# Nanobody mutants against an Actinomycetes excisionase

Target, excisionase from Actinomycetes: MAHALPPLATAAEVSAYLRTPLETLKYWRARRRGPAWVKVGAAVRYRREDVEQYLAANTQQPRSPQQSRRRNRAA

Starting nanobody, numbered sequentially rather than by an antibody scheme: QVQLQESGGGLVQAGGSLRLSCAASGSISGIIGMGWYRQAPGKEREFVATIINGYLKVYADSVKGRFTISRDNAKNTVYLQMNSLKPEDTAVYYCAVLEMDLPGARLRVSYWGQGTQVTVSS

Computed backbone of the complex, before any changes:
Amino acid sequence: MAHALPPLATAAEVSAYLRTPLETLKYWRARRRGPAWVKVGAAVRYRREDVEQYLAANTQQPRSPQQSRRRNRAA
Amino acid sequence: QVQLQESGGGLVQAGGSLRLSCAASGSISGIIGMGWYRQAPGKEREFVATIINGYLKVYADSVKGRFTISRDNAKNTVYLQMNSLKPEDTAVYYCAVLEMDLPGARLRVSYWGQGTQVTVSS
């Protein structure tokens, strides 16, 4: 269990930190979702502050446990 | 599958302090964070503070400098130290467990505590 990411984290490190599979992180990157990332050569890297900013923003907007997977809104 | 036990609420005069506790047990390996949200009568439940991976602390602007969140990893317990309390802090305080919502790429509350009343009088 990692408590803090290194300043420039690999996708594997973020995968463990967010409890999120690598393939899901790749999917998020393709869809412009999840934490911001950069390329260093051919490698994907995540800045610690960008991952932390992403988490902080998400924690400030709570979601209902019953929230629909698709947000099928009558409302 | 996760049980939450809250304690520490009560009645206190403005300027006073309270410490809330929330112990988590059960299948806790999927938990990325824990925290506190509150709901005043007639208002929506609002964010107060969270601690993510036992490290990253996030606070609502209205409580920064007055409230401190911490975690005892050995006991899987989070604490909210509330100092300099104001009547506006009066609410039911809910412990929350956060998990990643993979399809949404967002955090969600997967479990709520039953809540503990905090009342701050003038």

All complexes here were modelled, and every binding outcome is a prediction drawn from them, not a measurement.

## 1. G104S + A105V + L107F

In the binder's CDR3, G104 had no lasting contact. A105 lay against target W28 and R33, L107 against L55 and N58, and their backbones hydrogen-bonded to Y54 and N58, respectively.

The mutant was predicted to bind far worse than the starting design and could not be reliably placed. Larger side chains may have crowded these close backbone contacts.

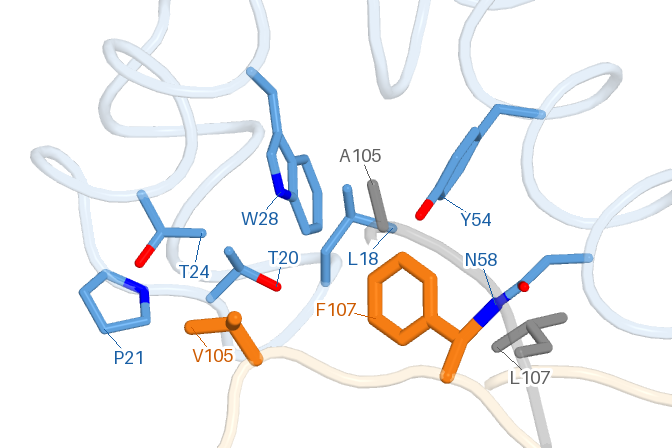
L107F and A105V near target W28, Y54 and N58, with old side chains gray, new ones orange and target residues blue. Each close-up shows one of several predicted models, with close polar atoms joined by dashes; the description keeps to bonds found in a majority of the models.

## 2. L56R + L102Y + R106H

CDR2's L56 rested on target E52 and L55. In CDR3, L102 met target T20, T24 and W28, while R106 hydrogen-bonded to Q61 near the like-charged R63.

A large predicted loss left the starting design ahead. No trustworthy complex emerged, though both leucines may have occupied spaces unsuited to longer, more polar residues.

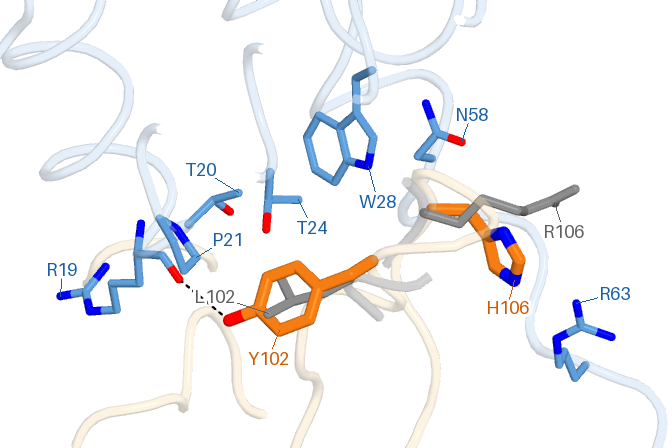
L102Y and R106H near target T20, T24, W28 and R63.

## 3. Y55K + M100L + G104S

CDR2's Y55 touched target A4, CDR3's M100 nestled against target L18 and W28, and G104 had no regular partner.

These changes were predicted to boost binding and were carried forward. K55 and L100 kept the same partners, and S104 grazed target R33. Binder L102 lost its packing against W28, and R106 its bond to Q61. The contacts do not explain the gain, although leucine's lower flexibility may suit that hydrophobic patch.

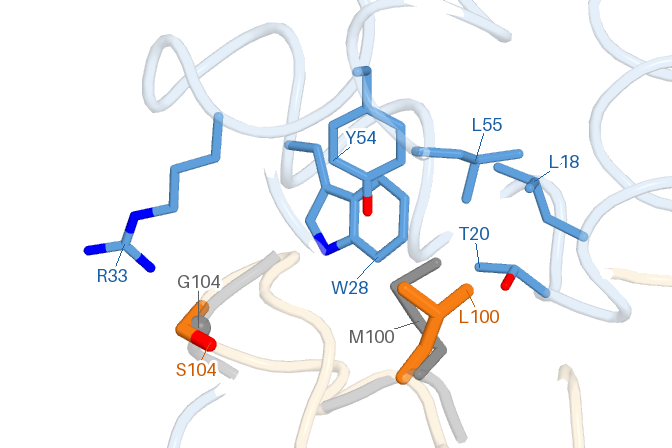
M100L and G104S near target L18, W28 and R33.

## 4. N53I + P103E + S104A

CDR2's N53 hydrogen-bonded to the backbone of target Y17. In CDR3, P103 bonded through its backbone to target R33, which S104 brushed.

The modelled interaction got weaker than in mutant 3, the best design so far. E103 and A104 preserved the old contacts, and L102 regained packing against target W28. I53, however, only leaned on Y17, so losing the hydrogen bond was a plausible cost.

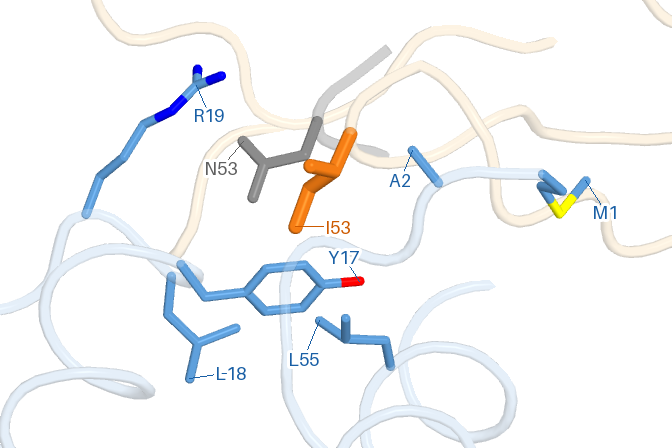
N53I near target Y17, L18 and R19.

## 5. P103G + S104A + A105G

These consecutive CDR3 residues all met target R33, and A105 also contacted W28 and Y54.

The mutant was expected to be a much weaker binder than mutant 3, and its placement was uncertain. The glycines probably loosened the loop, and A105G removed a methyl group from beside the target's tryptophan.

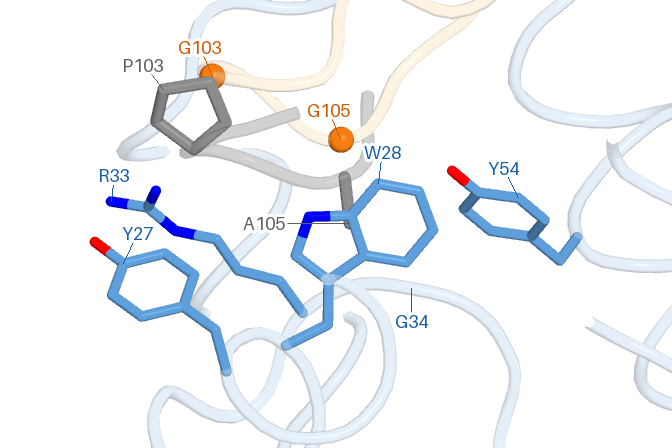
A105G and P103G near target W28, R33 and Y54.

## 6. I32L + T50G + S104T

CDR1's I32 sat against target L18 and CDR2's T50 against T59, while S104 skimmed R33.

Together the changes were predicted to diminish binding, so mutant 3 stayed. L32 and T104 kept comparable contacts, but G50 scarcely reached target T59. That lost packing may have mattered, as may the altered branching at position 32.

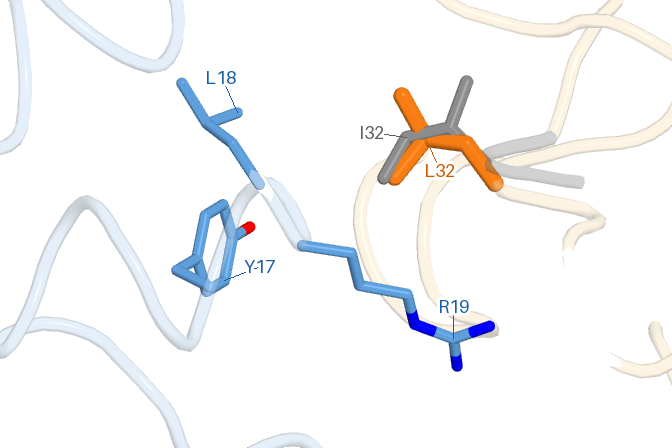
I32L near target Y17, L18 and R19.

## 7. V58A + P103D + L107G

CDR2's V58 contacted target A56 and Q60, and P103 bonded through its backbone to R33. L107 covered target L55, N58 and T59, with a backbone hydrogen bond to N58.

A predicted gain made this the best design so far, and the binder shifted on the target. A58 lost steady contact, D103 hydrogen-bonded to target Y27, and G107 bonded backbone to backbone with N58. Binder I32 reached target L55, L56 reached A56, and K55 formed a salt bridge with E52. Binder I31, Y37 and F47 lost contacts with target R19, P62 and T59, respectively. Trimming side chains may have let the binder settle differently against the helix bearing N58, but no change was isolated.

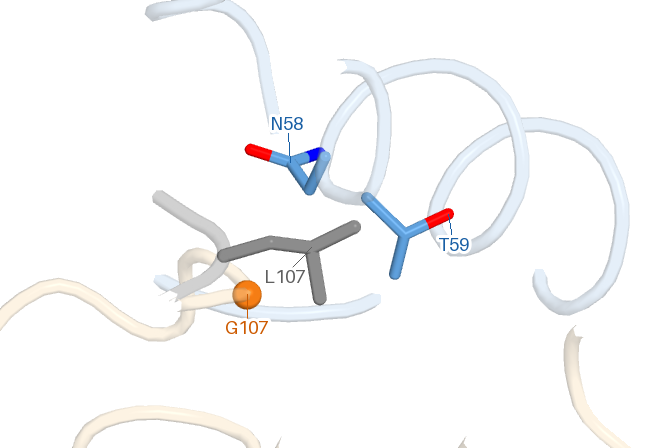
L107G near target N58 and T59, with the old binder laid onto the new pose.

## 8. I28T + N53I + G107L

CDR1's I28 had no persistent contact, N53 now lay against target L55, and G107 shared a backbone bond with N58.

The mutant was predicted to bind much worse than mutant 7. T28 grazed target R19, I53 leaned on Y17, and L107 covered N58 and T59 while still bonding to N58. Binder I31 regained its bond to R19, but the contacts newly made by I32, K55 and L56 disappeared. Restoring leucine may have undone the shift, although N53I had also accompanied a predicted loss in mutant 4.

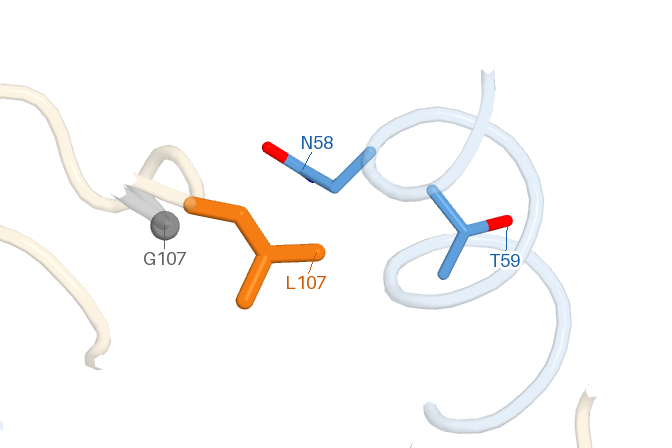
G107L near target N58 and T59, with the old binder laid onto the new pose.

## 9. I52V + N53W + D101V

CDR2's I52 spanned target L55 and T59, N53 also met L55, and CDR3's D101 lightly touched W28.

The predicted loss against mutant 7 was large, with no dependable binding geometry. Shortening I52 while enlarging its neighbor could have spoiled the fit around target L55.

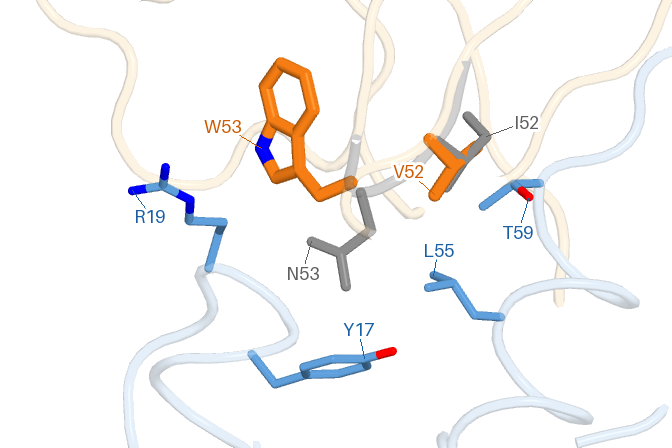
I52V and N53W near target Y17, L55 and T59, laid onto the earlier pose.

## 10. G30A + L98W + R106K

All three residues made only glancing contacts: CDR1's G30 with target R19, and CDR3's L98 with T59 and Q61 and R106 with N58.

The modelled interaction got much weaker, and mutant 7 was retained. No convincing complex was found. The old contacts offer little explanation, though tryptophan may have been too large at position 98.

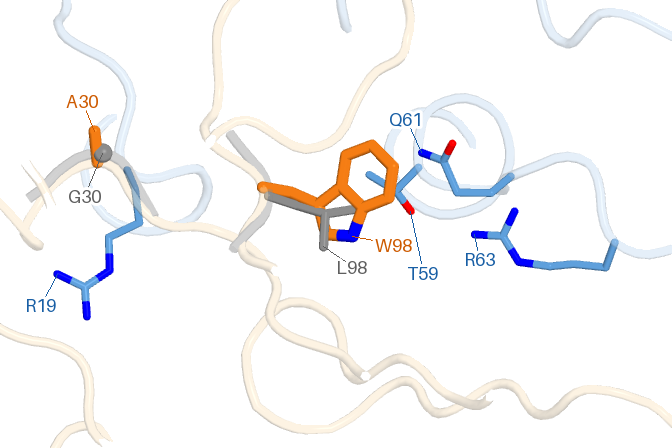
L98W and G30A near target R19, T59 and Q61, laid onto the earlier pose.

## 11. G30R

Binder G30 sat at the edge of the interface, just reaching target R19.

This change was predicted to boost binding over mutant 7 and was kept. R30 hydrogen-bonded to the backbone of target R19. Elsewhere, binder D103 gained a salt bridge with target R33, and framework W112 settled against P65. As the only change, G30R earned the credit, probably because arginine's long side chain could reach a backbone carbonyl despite R19's like charge.

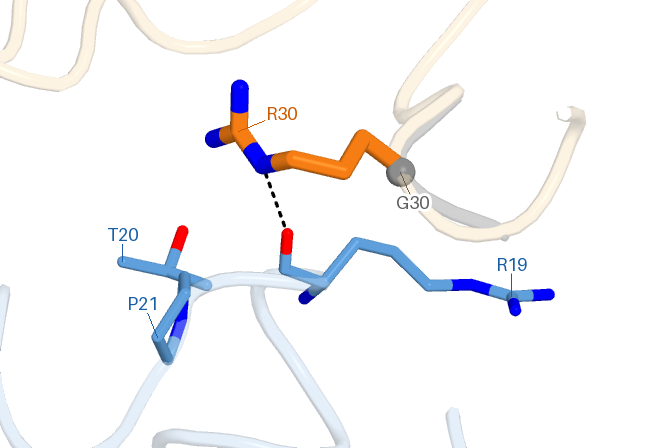
G30R near target R19, T20 and P21, with the old binder laid onto the new pose.

## 12. R30S + N53H + L102P

R30 bonded to the backbone of target R19. N53 touched target L55 and bonded through its backbone to H3, while L102 touched T24 and bonded likewise to W28.

The mutant was expected to be a weaker binder than mutant 11, now the best design so far. S30 only brushed R19, and H53 moved to target A2 and Y17, bonding to the latter's backbone. P102 kept the W28 bond but left T24, and binder I32 lost target L55. Losing R30's bond and this packing probably outweighed the histidine's contacts.

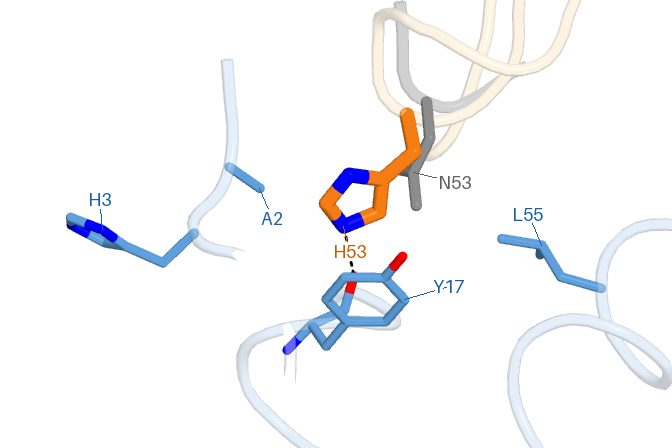
N53H near target A2, H3, Y17 and L55.

## 13. I31Q + L102R + R106E

CDR1's I31 and CDR3's R106 had marginal contacts with target R19 and N58, respectively. L102 lay against T24 and bonded through its backbone to W28.

The changes were predicted to diminish binding sharply relative to mutant 11, and the binder had no reliable placement. As with tyrosine earlier, a long polar residue may have fitted poorly at position 102.

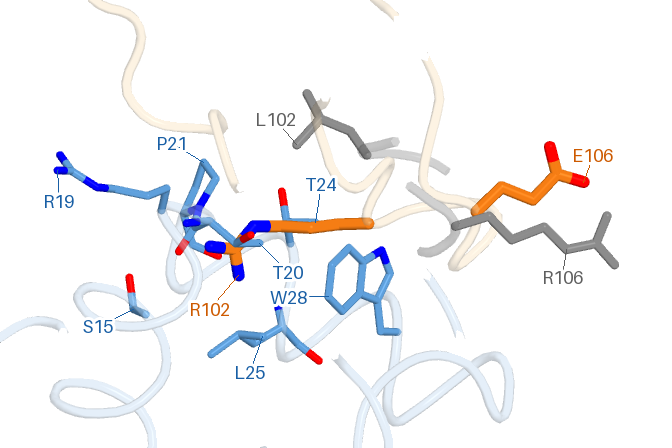
L102R and R106E near target T20, T24 and W28, laid onto the earlier pose.

## 14. G54P + S104G + Y111W

Neither CDR2's G54 nor CDR3's Y111 contacted the target consistently, and S104 only skimmed target R33.

A large predicted loss followed, with no credible complex, so mutant 11 remained. Direct contacts do not account for this, but proline may have distorted a CDR2 turn that needed glycine's flexibility.

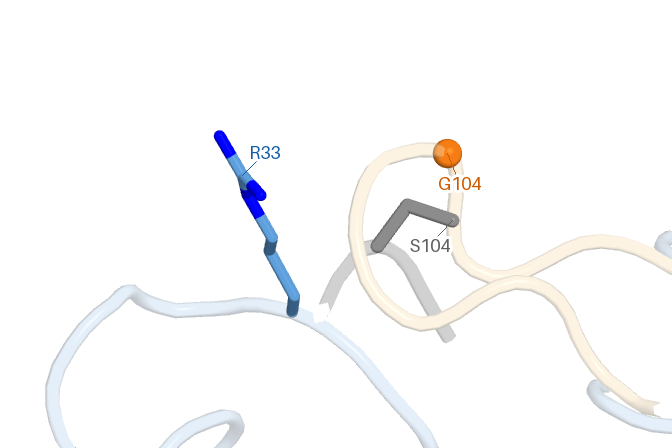
S104G near target R33.

## 15. R30S + D103N + Y111E

R30 bonded to target R19's backbone. D103 hydrogen-bonded to target Y27 and held R33 through a backbone bond and a salt bridge. Y111 had no steady partner.

The mutant was predicted to bind far worse than mutant 11. N103 still hydrogen-bonded to Y27 and R33 but could not form the salt bridge, and S30 lost the R19 bond. E111 made no lasting contact, while binder A58 picked up target Q60. The missing charge pair and R19 bond were likely costs, though an indirect effect of Y111E remained possible.

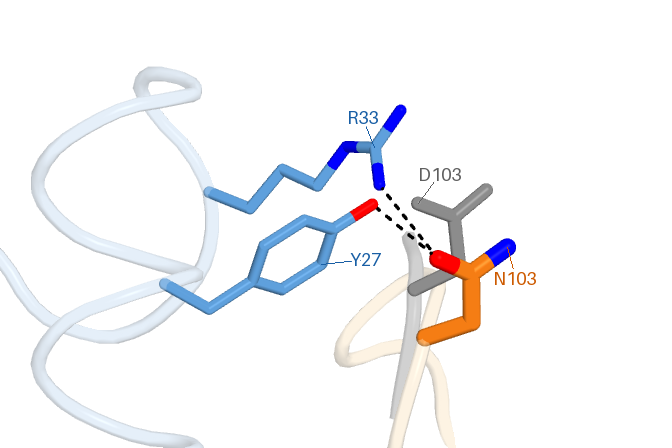
D103N near target Y27 and R33.

## 16. I52K + N53V + Y111E

I52 rested on target L55 and T59, N53 met L55 and H3, and Y111 lacked any regular contact.

The modelled interaction got far weaker than in mutant 11, and the complex could not be modelled with confidence. Lysine probably brought a charge into a site suited to hydrophobic packing, though the other changes may have contributed.

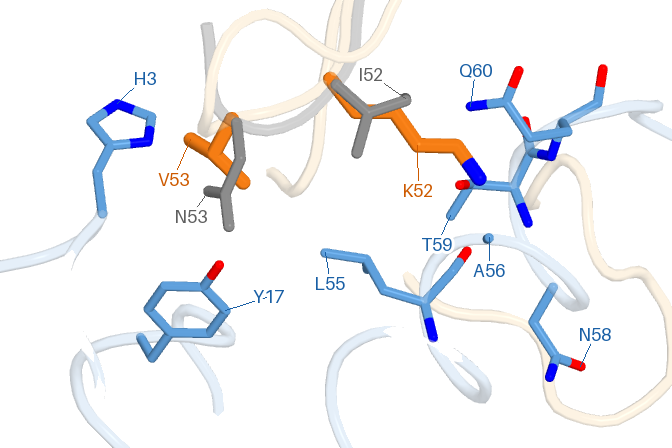
N53V and I52K near target H3, L55 and T59, laid onto the earlier pose.

## The resulting design

Mutant 11 was the best overall, carrying G30R + Y55K + V58A + M100L + P103D + G104S + L107G. It had a confidently modelled interface and was predicted to bind far better than the start.

Final sequence: QVQLQESGGGLVQAGGSLRLSCAASGSISRIIGMGWYRQAPGKEREFVATIINGKLKAYADSVKGRFTISRDNAKNTVYLQMNSLKPEDTAVYYCAVLELDLDSARGRVSYWGQGTQVTVSS

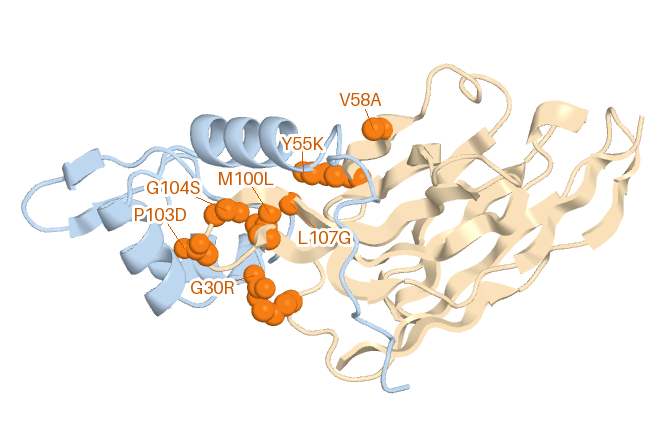
The final complex, with the target pale blue, the binder pale orange and side chains differing from the start as orange spheres.

## What this target wants from a binder

The predictions favored aliphatic side chains on the target's helical surface. Binder L100 covered target L18, W28, Y54 and L55, while I32 met L18 and L55, I52 met L55 and T59, L56 met A56, and L102 met T24. Framework Y37 and W112 added aromatic packing against target P65.

Around this core, they favored specific polar partners: arginine at binder position 30 for target R19's backbone, aspartate at 103 for Y27 and R33, and asparagine at 53 beside H3 and L55. Small residues were favored where CDR3's backbone bonded to the target, with A105 at Y54 and G107 at N58.

The predictions argued against enlarging binder positions 105 and 107, replacing N53, putting long polar residues at 52 or 102, neutralizing D103, or swapping glycine and proline in ways likely to disturb the loops. Only G30R was tested alone, so these cautions rest on combined changes.